Designing a nanobody against the CRISPR protein Cse2/CasB

The site on Cse2/CasB, a bacterial type I-E CRISPR-associated protein, poses a mixed chemical problem. Its largely helical surface sets aromatic rings among charged side chains, so a binder has to cover greasy patches without stranding the charges beside them. Every structure and outcome here is computed, with binding judged by a model's assessment of the interface and never measured.

Target sequence: MPDYLTKEQSAFLMYLTSLNTDANRGTLAVLRRGLAGNPIEDLNLYRFVAWHIPDSDRGTVRESAYYLVAALYALHPLSTDAENLGGHMKLAAQRRNDVEAAERRFTVLLNASMTDLAMPLRQAMTMLKQLVLPVNWTALFAGLLHWDNPDKVVQRAWANSFWAYDNRAENETTNQPVENK

Starting nanobody: QVQLVESGGGPVEAGGSLRLSCAASGRTSSSLVMAWFRQAPGKEREFLSVLFWETGFTSIADSVKGRFTMSRDPAKITVYLQMNGLKPEDTAVYYCAAISAFRPSGRYGEGAFDDWGQGTQVTVSS

Structure prediction before any mutation:
Amino acid sequence: MPDYLTKEQSAFLMYLTSLNTDANRGTLAVLRRGLAGNPIEDLNLYRFVAWHIPDSDRGTVRESAYYLVAALYALHPLSTDAENLGGHMKLAAQRRNDVEAAERRFTVLLNASMTDLAMPLRQAMTMLKQLVLPVNWTALFAGLLHWDNPDKVVQRAWANSFWAYDNRAENETTNQPVENK
Amino acid sequence: QVQLVESGGGPVEAGGSLRLSCAASGRTSSSLVMAWFRQAPGKEREFLSVLFWETGFTSIADSVKGRFTMSRDPAKITVYLQMNGLKPEDTAVYYCAAISAFRPSGRYGEGAFDDWGQGTQVTVSS
């Protein structure tokens, strides 16, 4: 279930959204600085994340997802219930009119292991932030929690969303008939 | 070590309100975690709420959500439990607890807390 969170995992996202206040600007700054490397390795994040990891995920391979989603959220705290990261990046590519750059960036991300994922995700998140595009944090967090599935379930789902044919008219691109001559 | 002193308990009529206070002193830090528990006669201590001092984040147990609210006074290192719509089943000794040494747990059971206050009695008459 690549887009499903347990009650305890969902509570972590509620905690993160509670930090999006002026009083917590310093906390958010500490969290997003973790993206200079792999956030789980930045001990400055520890007290802001470790308290909130459920016991079932503490000390497991899933623990990295908590640090990574916290740092990414702090970089771009804007939420939607729609789509997944593949869908967000598709919309970003359309708005930049540079599908090739977006495809290269997203392909690097989809091929990254969990330990190498911070840099591609930071780059994707920076683009979404610059375009003021919201993120489905539930889908992103669920995906990170399952990223190392050997069947690449999350990566395949995000790829399907990125390369999906959009037969709904975005009034400009799909309503323009293509004429030869 | 954090020293904790509760106050504000007492008798109250059903449907009434009380505000409990817990003042913390001693070796406090910005990473202080404070909580409220209660223990009714013959029952185990029950987690009610937790506050993370540095972020102001609070979490409230489902059993009292909507009726109880935890808050703080940053000037005094004091937390409060505002209890509204009190029922006879809320009759208990209410305890303040703290974690002064970092020891994360995903659960807020009484074993996670190092320092405890003496407790304050709340008695709700019907």
């Amino acid at each position: 279930m690549p887009d499903y969170l347990t009650k305890e995992q969902s509570a972590f996202l509620m905690y993160l959204t509670s930090l999006n206040t002026d009083a917590n600007r310093g906390t958010l700054a500490v969290l997003r600085r973790g993206l200079a490397g792999n956030p789980i390795e930045d001990l400055n994040l520890y007290r802001f994340v470790a308290w909130h990891i459920p016991d079932s995920d503490r000390g497991t391979v899933r623990e990295s997802a908590y640090y990574l989603v916290a740092a990414l959220y702090a970089l771009h705290p804007l939420s939607t219930d729609a789509e997944n990261l593949g869908g967000h990046m598709k919309l970003a590519a359309q708005r930049r009119n540079d599908v090739e750059a977006a495809e290269r960036r997203f392909t690097v991300l989809l091929n990254a292991s969990m330990t190498d994922l911070a840099m591609p995700l930071r780059q994707a998140m920076t683009m979404l932030k610059q375009l003021v595009l919201p993120v489905n944090w539930t889908a992103l967090f669920a995906g990170l929690l399952h990223w190392d599935n050997p069947d690449k379930v999350v990566q395949r789902a995000w790829a399907n969303s990125f390369w999906a044919y959009d037969n709904r008219a975005e009034n400009e691109t799909t309503n323009q008939p293509v004429e030869n001559k | 070590q954090v020293q904790l002193v509760e106050s504000g308990g007492g008798p109250v009529e059903a449907g009434g309100s009380l505000r409990l206070s817990c003042a913390a002193s001693g070796r406090t830090s910005s990473s202080l975690v404070m909580a409220w528990f209660r223990q009714a006669p013959g029952k185990e201590r029950e987690f009610l709420s937790v506050l993370f001092w540095e972020t102001g984040f609070t979490s409230i147990a489902d059993s009292v959500k909507g009726r109880f609210t935890m808050s703080r006074d940053p000037a005094k290192i004091t937390v409060y439990l505002q209890m509204n719509g009190l029922k006879p089943e809320d009759t208990a000794v209410y305890y303040c607890a703290a974690i002064s040494a970092f020891r994360p747990s995903g659960r807020y059971g009484e074993g996670a807390f190092d320092d405890w206050g003496q407790g304050t009695q709340v008695t709700v008459s019907s």

Residues are numbered sequentially along each chain, not by an antibody scheme. At the start, the binder's CDR2 loop lies against target Tyr15, Leu19, Asn24, Arg47, Phe48, Trp51 and His52. Its CDR3 loop meets target Tyr46, Arg47, Ala50, Trp51 and Asp55, and its framework Asp62 pairs with target Lys7. Each step makes one or more swaps in the best design so far and is compared with it.

The first step puts glutamine in place of the binder's Phe102, a CDR3 ring resting on target Tyr46, Arg47, Ala50 and Trp51. The swap is predicted to diminish binding and is dropped. Glutamine only grazes Arg47, probably because a flexible amide cannot cover this patch as a flat ring does.

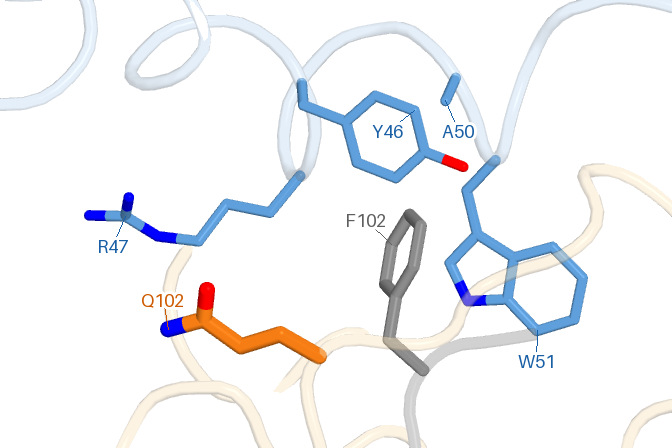
Glutamine in place of Phe102 near target Tyr46, Arg47, Ala50 and Trp51, with the old side chain gray, the new one orange and target residues blue. Throughout, dashed lines are the polar contacts of just the one model drawn; the text goes by what most predictions agree on, which may be fewer bonds.

Next the binder takes serine in place of Glu54, tryptophan in place of Phe102 and serine in place of Pro104. Glu54, in CDR2, forms a salt bridge with target Arg47 and lies against Phe48, while Pro104 joins Phe102 on target Tyr46 and Ala50. The variant ranks far worse and is set aside. The model cannot place it reliably, so the lost charge pair and the reshaped CDR3 are both only suspects.

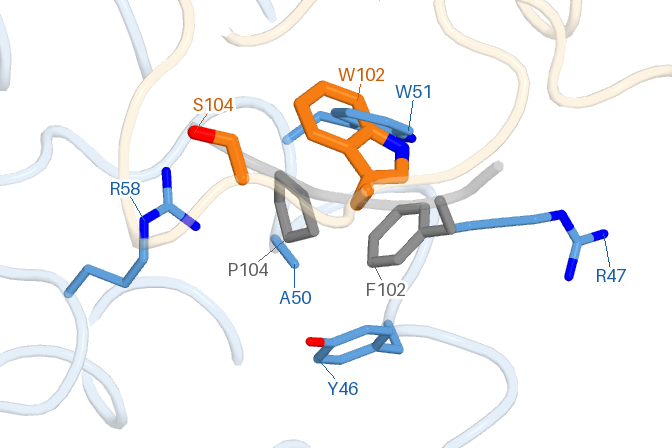
Tryptophan at 102 and serine at 104, overlaid on the earlier pose beside target Tyr46, Arg47, Ala50, Trp51 and Arg58.

The third step spans all three binder loops, with tyrosine in place of Val33, methionine in place of Phe57 and leucine in place of Gly106. Val33 has no steady contact, Phe57 sits against target Tyr15 and His52, and the Gly106 backbone hydrogen-bonds to target Asp55. By the model, this variant is much less likely to bind, and it is discarded. No dependable pose emerges to show which swap is responsible.

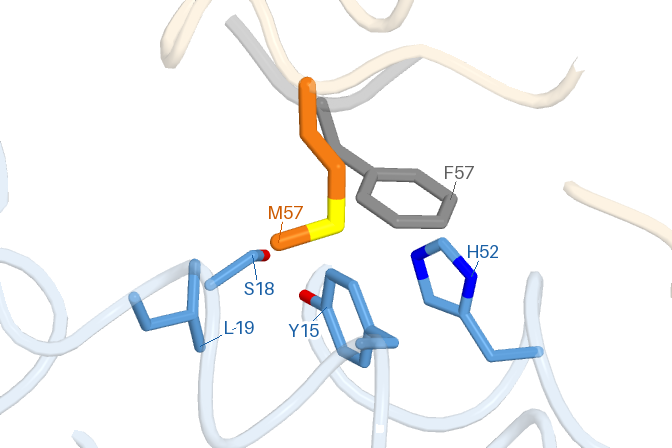
Methionine in place of Phe57, overlaid on the earlier pose near target Tyr15, Ser18, Leu19 and His52.

Methionine at 57 and leucine at 106 return, now with tyrosine in place of the binder's Pro104, which touches target Tyr46 and Ala50. The set is predicted to destabilize the complex severely and is not kept. Its pose is again uncertain. Proline restricts a backbone and glycine permits unusual turns, so replacing both may distort CDR3.

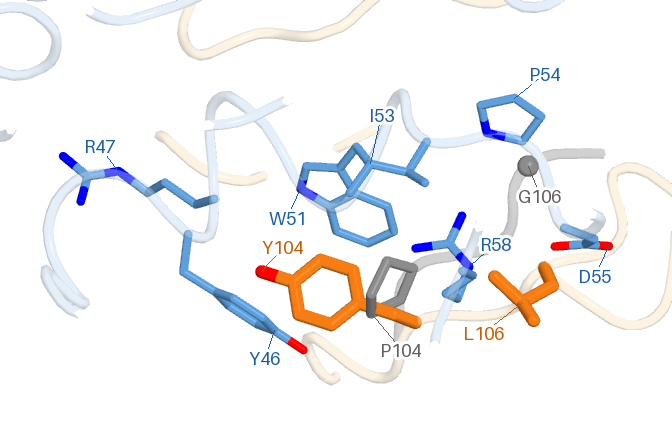
Tyrosine at 104 and leucine at 106, overlaid on the earlier pose near target Tyr46, Arg47, Trp51, Asp55 and Arg58.

Step five puts threonine in place of Ser105, phenylalanine in place of Tyr108 and threonine in place of Gly109, all in CDR3. Ser105 brushes target Trp51 and Arg58, Tyr108 brushes Trp51, and Gly109 has no lasting contact. Together they are predicted to boost binding, and all three carry forward. Phe108 now packs against Trp51, Thr105 adds a light touch on target Asp55, and Thr109 stays clear. Closer aromatic packing is a plausible reason, though no swap is tested alone.

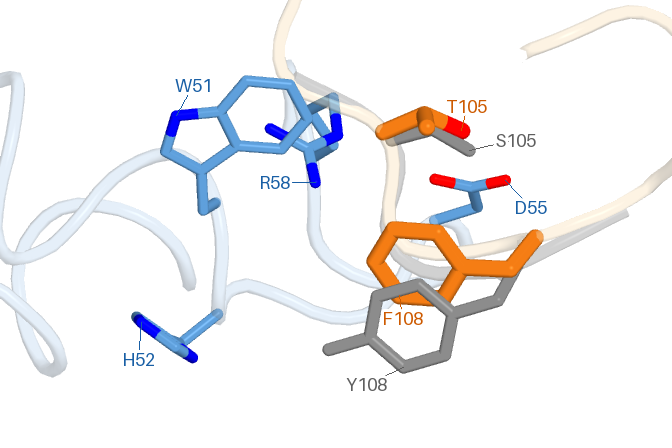
Threonine at 105 and phenylalanine at 108, with target Trp51, His52, Asp55 and Arg58.

The binder then receives glutamine in place of Glu54, glutamate in place of Phe57 and histidine in place of Gly106. The old residues supply, respectively, the salt bridge to target Arg47, packing on Tyr15, Ser18 and His52, and the backbone bond to Asp55. The combination is computed to be highly unfavorable and is dropped. No trustworthy pose results, but neutralizing a paired charge and putting an acid on an aromatic patch could each be costly.

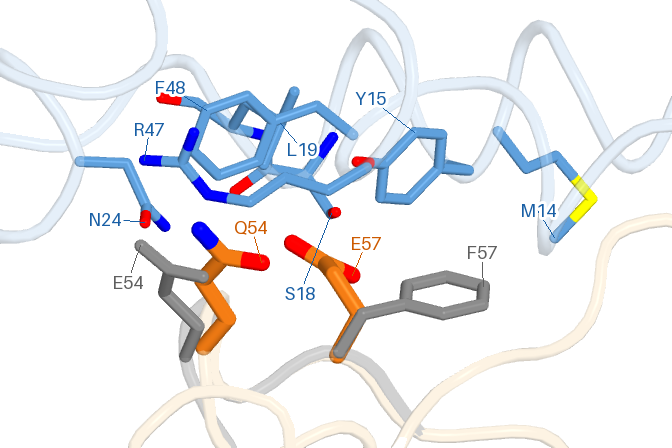
Glutamate at 57 and glutamine at 54, overlaid on the earlier pose near target Tyr15, Ser18, Leu19, Arg47 and Phe48.

Step seven tests leucine in place of the binder's Pro104, which lies on target Tyr46 and Ala50. This swap ranks far worse, so proline stays. The model finds no convincing placement for the variant. Since leucine is also nonpolar, proline's compact shape or its hold on the backbone is probably what matters.

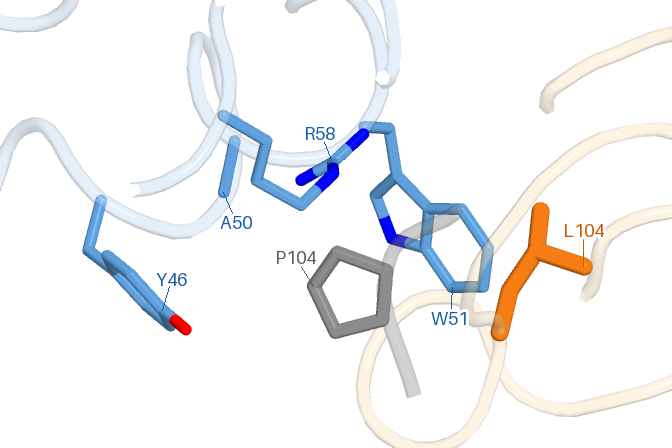
Leucine in place of Pro104, overlaid on the earlier pose beside target Tyr46, Ala50, Trp51 and Arg58.

Another CDR3 set puts glycine in place of Ile99, valine in place of Pro104 and glutamine in place of Gly106. These residues touch target Trp51, the Tyr46 and Ala50 patch, and Asp55, respectively. Predicted binding diminishes sharply, and the set is discarded. With no reliable pose, losing proline could be explanation enough, and the other swaps cannot be judged.

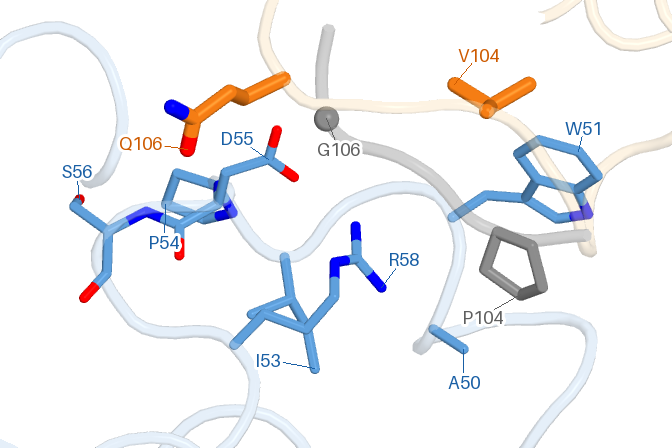
Glutamine at 106 and valine at 104, overlaid on the earlier pose near target Ala50, Trp51, Pro54, Asp55 and Arg58.

Step nine puts alanine in place of the binder's Ile99, which leans on target Trp51. The swap is predicted to stabilize the complex and joins the best design so far. Alanine still touches Trp51, and the pose shifts: binder Ser100 gains a backbone hydrogen bond to Trp51, and binder Ala101 settles on target Arg47. The branched isoleucine may have been holding the loop off the surface.

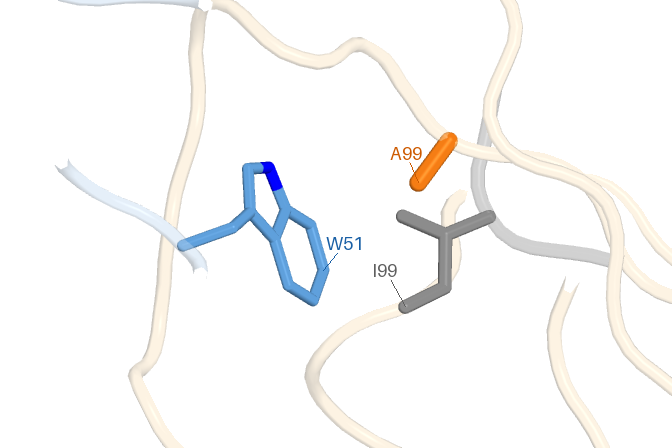
Alanine in place of Ile99, beside target Trp51.

Then comes glycine in place of Ala112, a CDR3 residue that now also touches target Trp51. The design ranks better, and glycine is kept. Positions 112 and 99 both lose contact with Trp51, but binder Arg107 gives up packing on target Asp55 to lie against Trp51 and hydrogen-bond to its backbone. Binder Pro104 also reaches target Arg58. Extra room or flexibility seems to let the loop reseat itself.

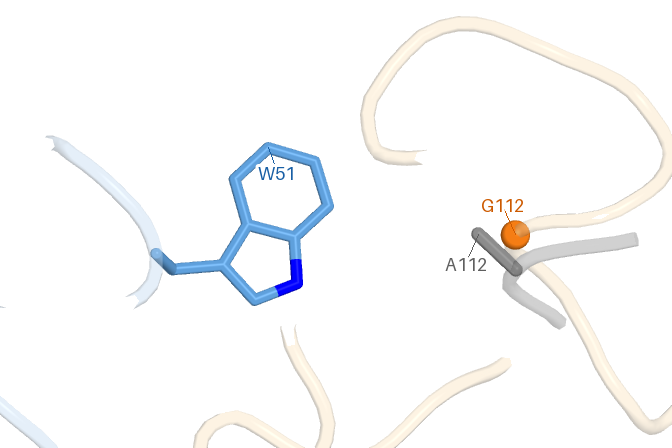
Glycine in place of Ala112, with target Trp51.

Step eleven gives the binder isoleucine in place of Glu54, methionine in place of Ala101 and leucine in place of Pro104. Glu54 and Ala101 both engage target Arg47, while Pro104 now nestles among target Tyr46, Ala50, Trp51 and Arg58. The model finds this variant far less likely to bind, and it is dropped. Its pose is unresolved, and leucine at 104, already damaging alone, may account for the result.

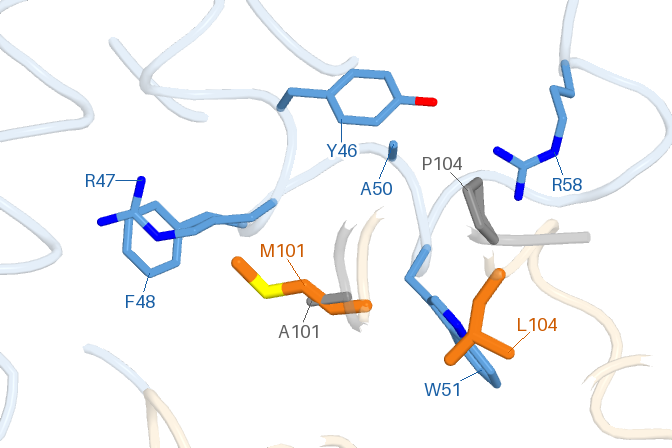
Leucine at 104 and methionine at 101, overlaid on the earlier pose near target Tyr46, Arg47, Ala50, Trp51 and Arg58.

Glycine in place of the binder's Phe102 follows, removing a ring that now rests only on target Arg47. The swap is computed to be unfavorable, so phenylalanine remains. Glycine just skims target Tyr46 and Arg47, and binder Pro104 loses contact with Trp51. The ring probably both covers the arginine and helps position the loop.

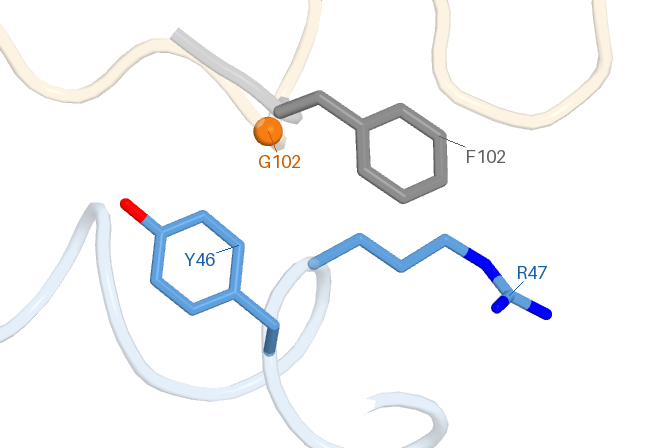
Glycine in place of Phe102, near target Tyr46 and Arg47.

Step thirteen tries glutamine in place of the binder's Pro104, amid target Tyr46, Ala50, Trp51 and Arg58. It ranks worse and is not adopted. Glutamine hydrogen-bonds to Tyr46, but proline's packing is gone, as is a salt bridge from binder Arg107 to target Asp55. The new bond apparently cannot repay those losses.

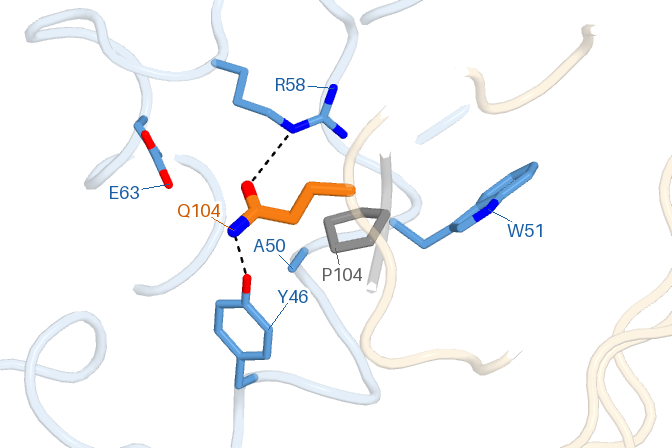
Glutamine in place of Pro104, with target Tyr46, Ala50, Trp51, Arg58 and Glu63.

The binder next takes histidine in place of Ser100, threonine in place of Arg107 and proline in place of Phe108. Ser100 grazes target Trp51, and Phe108 packs against it. Arg107 lies on Trp51, bonds to the backbone of Trp51 and Ile53, and pairs with Asp55, despite the like charge of target Arg58 nearby. The trio is predicted to diminish binding greatly and is discarded. His100 still only grazes Trp51, Thr107 hardly reaches Asp55, and Pro108 has no steady contact. The losses at 107 and 108 are the likely cause, in unknown shares.

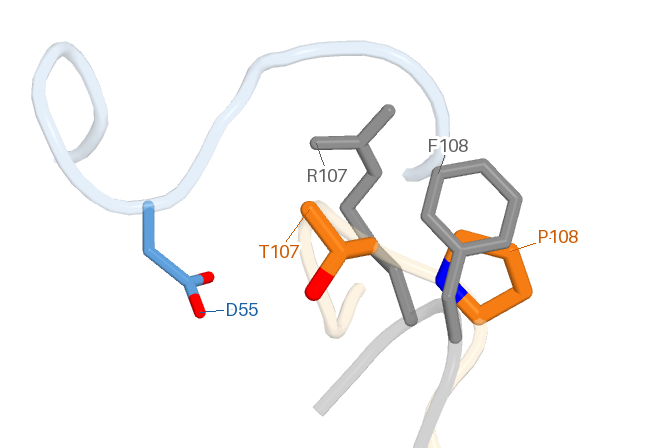
Threonine at 107 and proline at 108 near target Asp55, with the old binder overlaid on the new pose.

Step fifteen puts valine in place of the binder's Phe52, a CDR2 ring against target Trp51 and His52. The model predicts a strongly destabilized complex, and phenylalanine stays. Valine keeps Trp51 but misses His52, while binder Ala101, Pro104 and Arg107 lose their links to target Arg47, Tyr46 and Asp55, respectively. The ring appears to steady the seating of CDR3 as well.

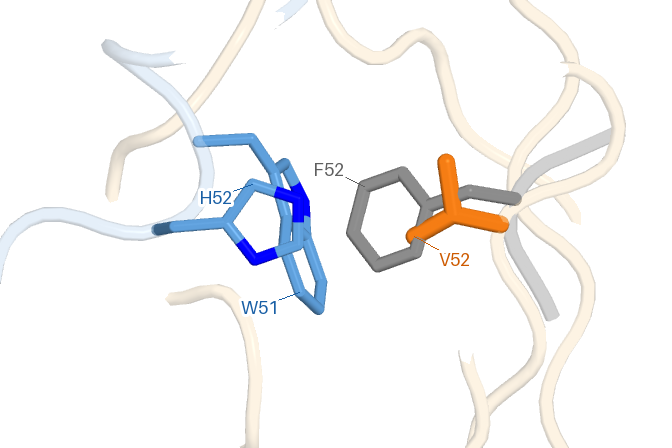
Valine in place of Phe52, beside target Trp51 and His52.

The best design overall is the one from step ten, carrying Ala99, Thr105, Phe108, Thr109 and Gly112. It ranks far better than the start, and the model is confident of its interface.

Final nanobody: QVQLVESGGGPVEAGGSLRLSCAASGRTSSSLVMAWFRQAPGKEREFLSVLFWETGFTSIADSVKGRFTMSRDPAKITVYLQMNGLKPEDTAVYYCAAASAFRPTGRFTEGGFDDWGQGTQVTVSS

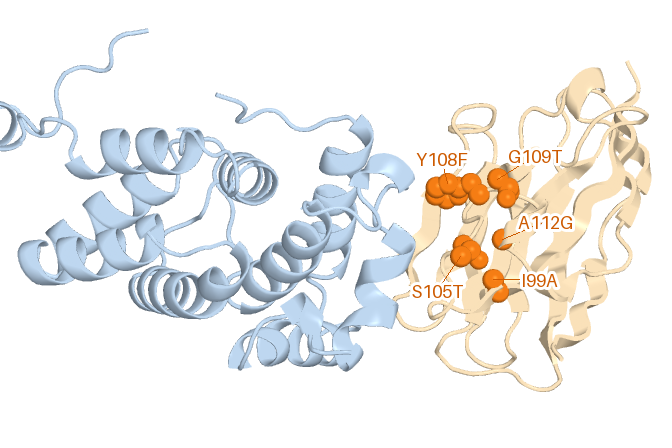
The whole final complex, with the target pale blue, the binder pale orange and side chains that differ from the start as orange spheres.

The predictions favor a binder built around target Trp51, surrounded by binder Phe52, Pro104, Arg107, Phe108 and Phe113. They favor rings at binder positions 52 and 102, the latter covering target Arg47, along with proline at 104 and small residues at 99 and 112 that seem to let CDR3 settle. Arg107 paired with target Asp55, Glu54 paired with target Arg47, Phe57 on target Tyr15 and His52, and Gly106 also look worth keeping, though each was changed only alongside other swaps. The contacts of binder Thr55 with target Leu19, Asn24 and Phe48, and of binder Asp62 with target Lys7, persist but are untested. What the predictions disfavor is shrinking the rings at 52 or 102, or replacing Pro104, even with a residue that adds a hydrogen bond.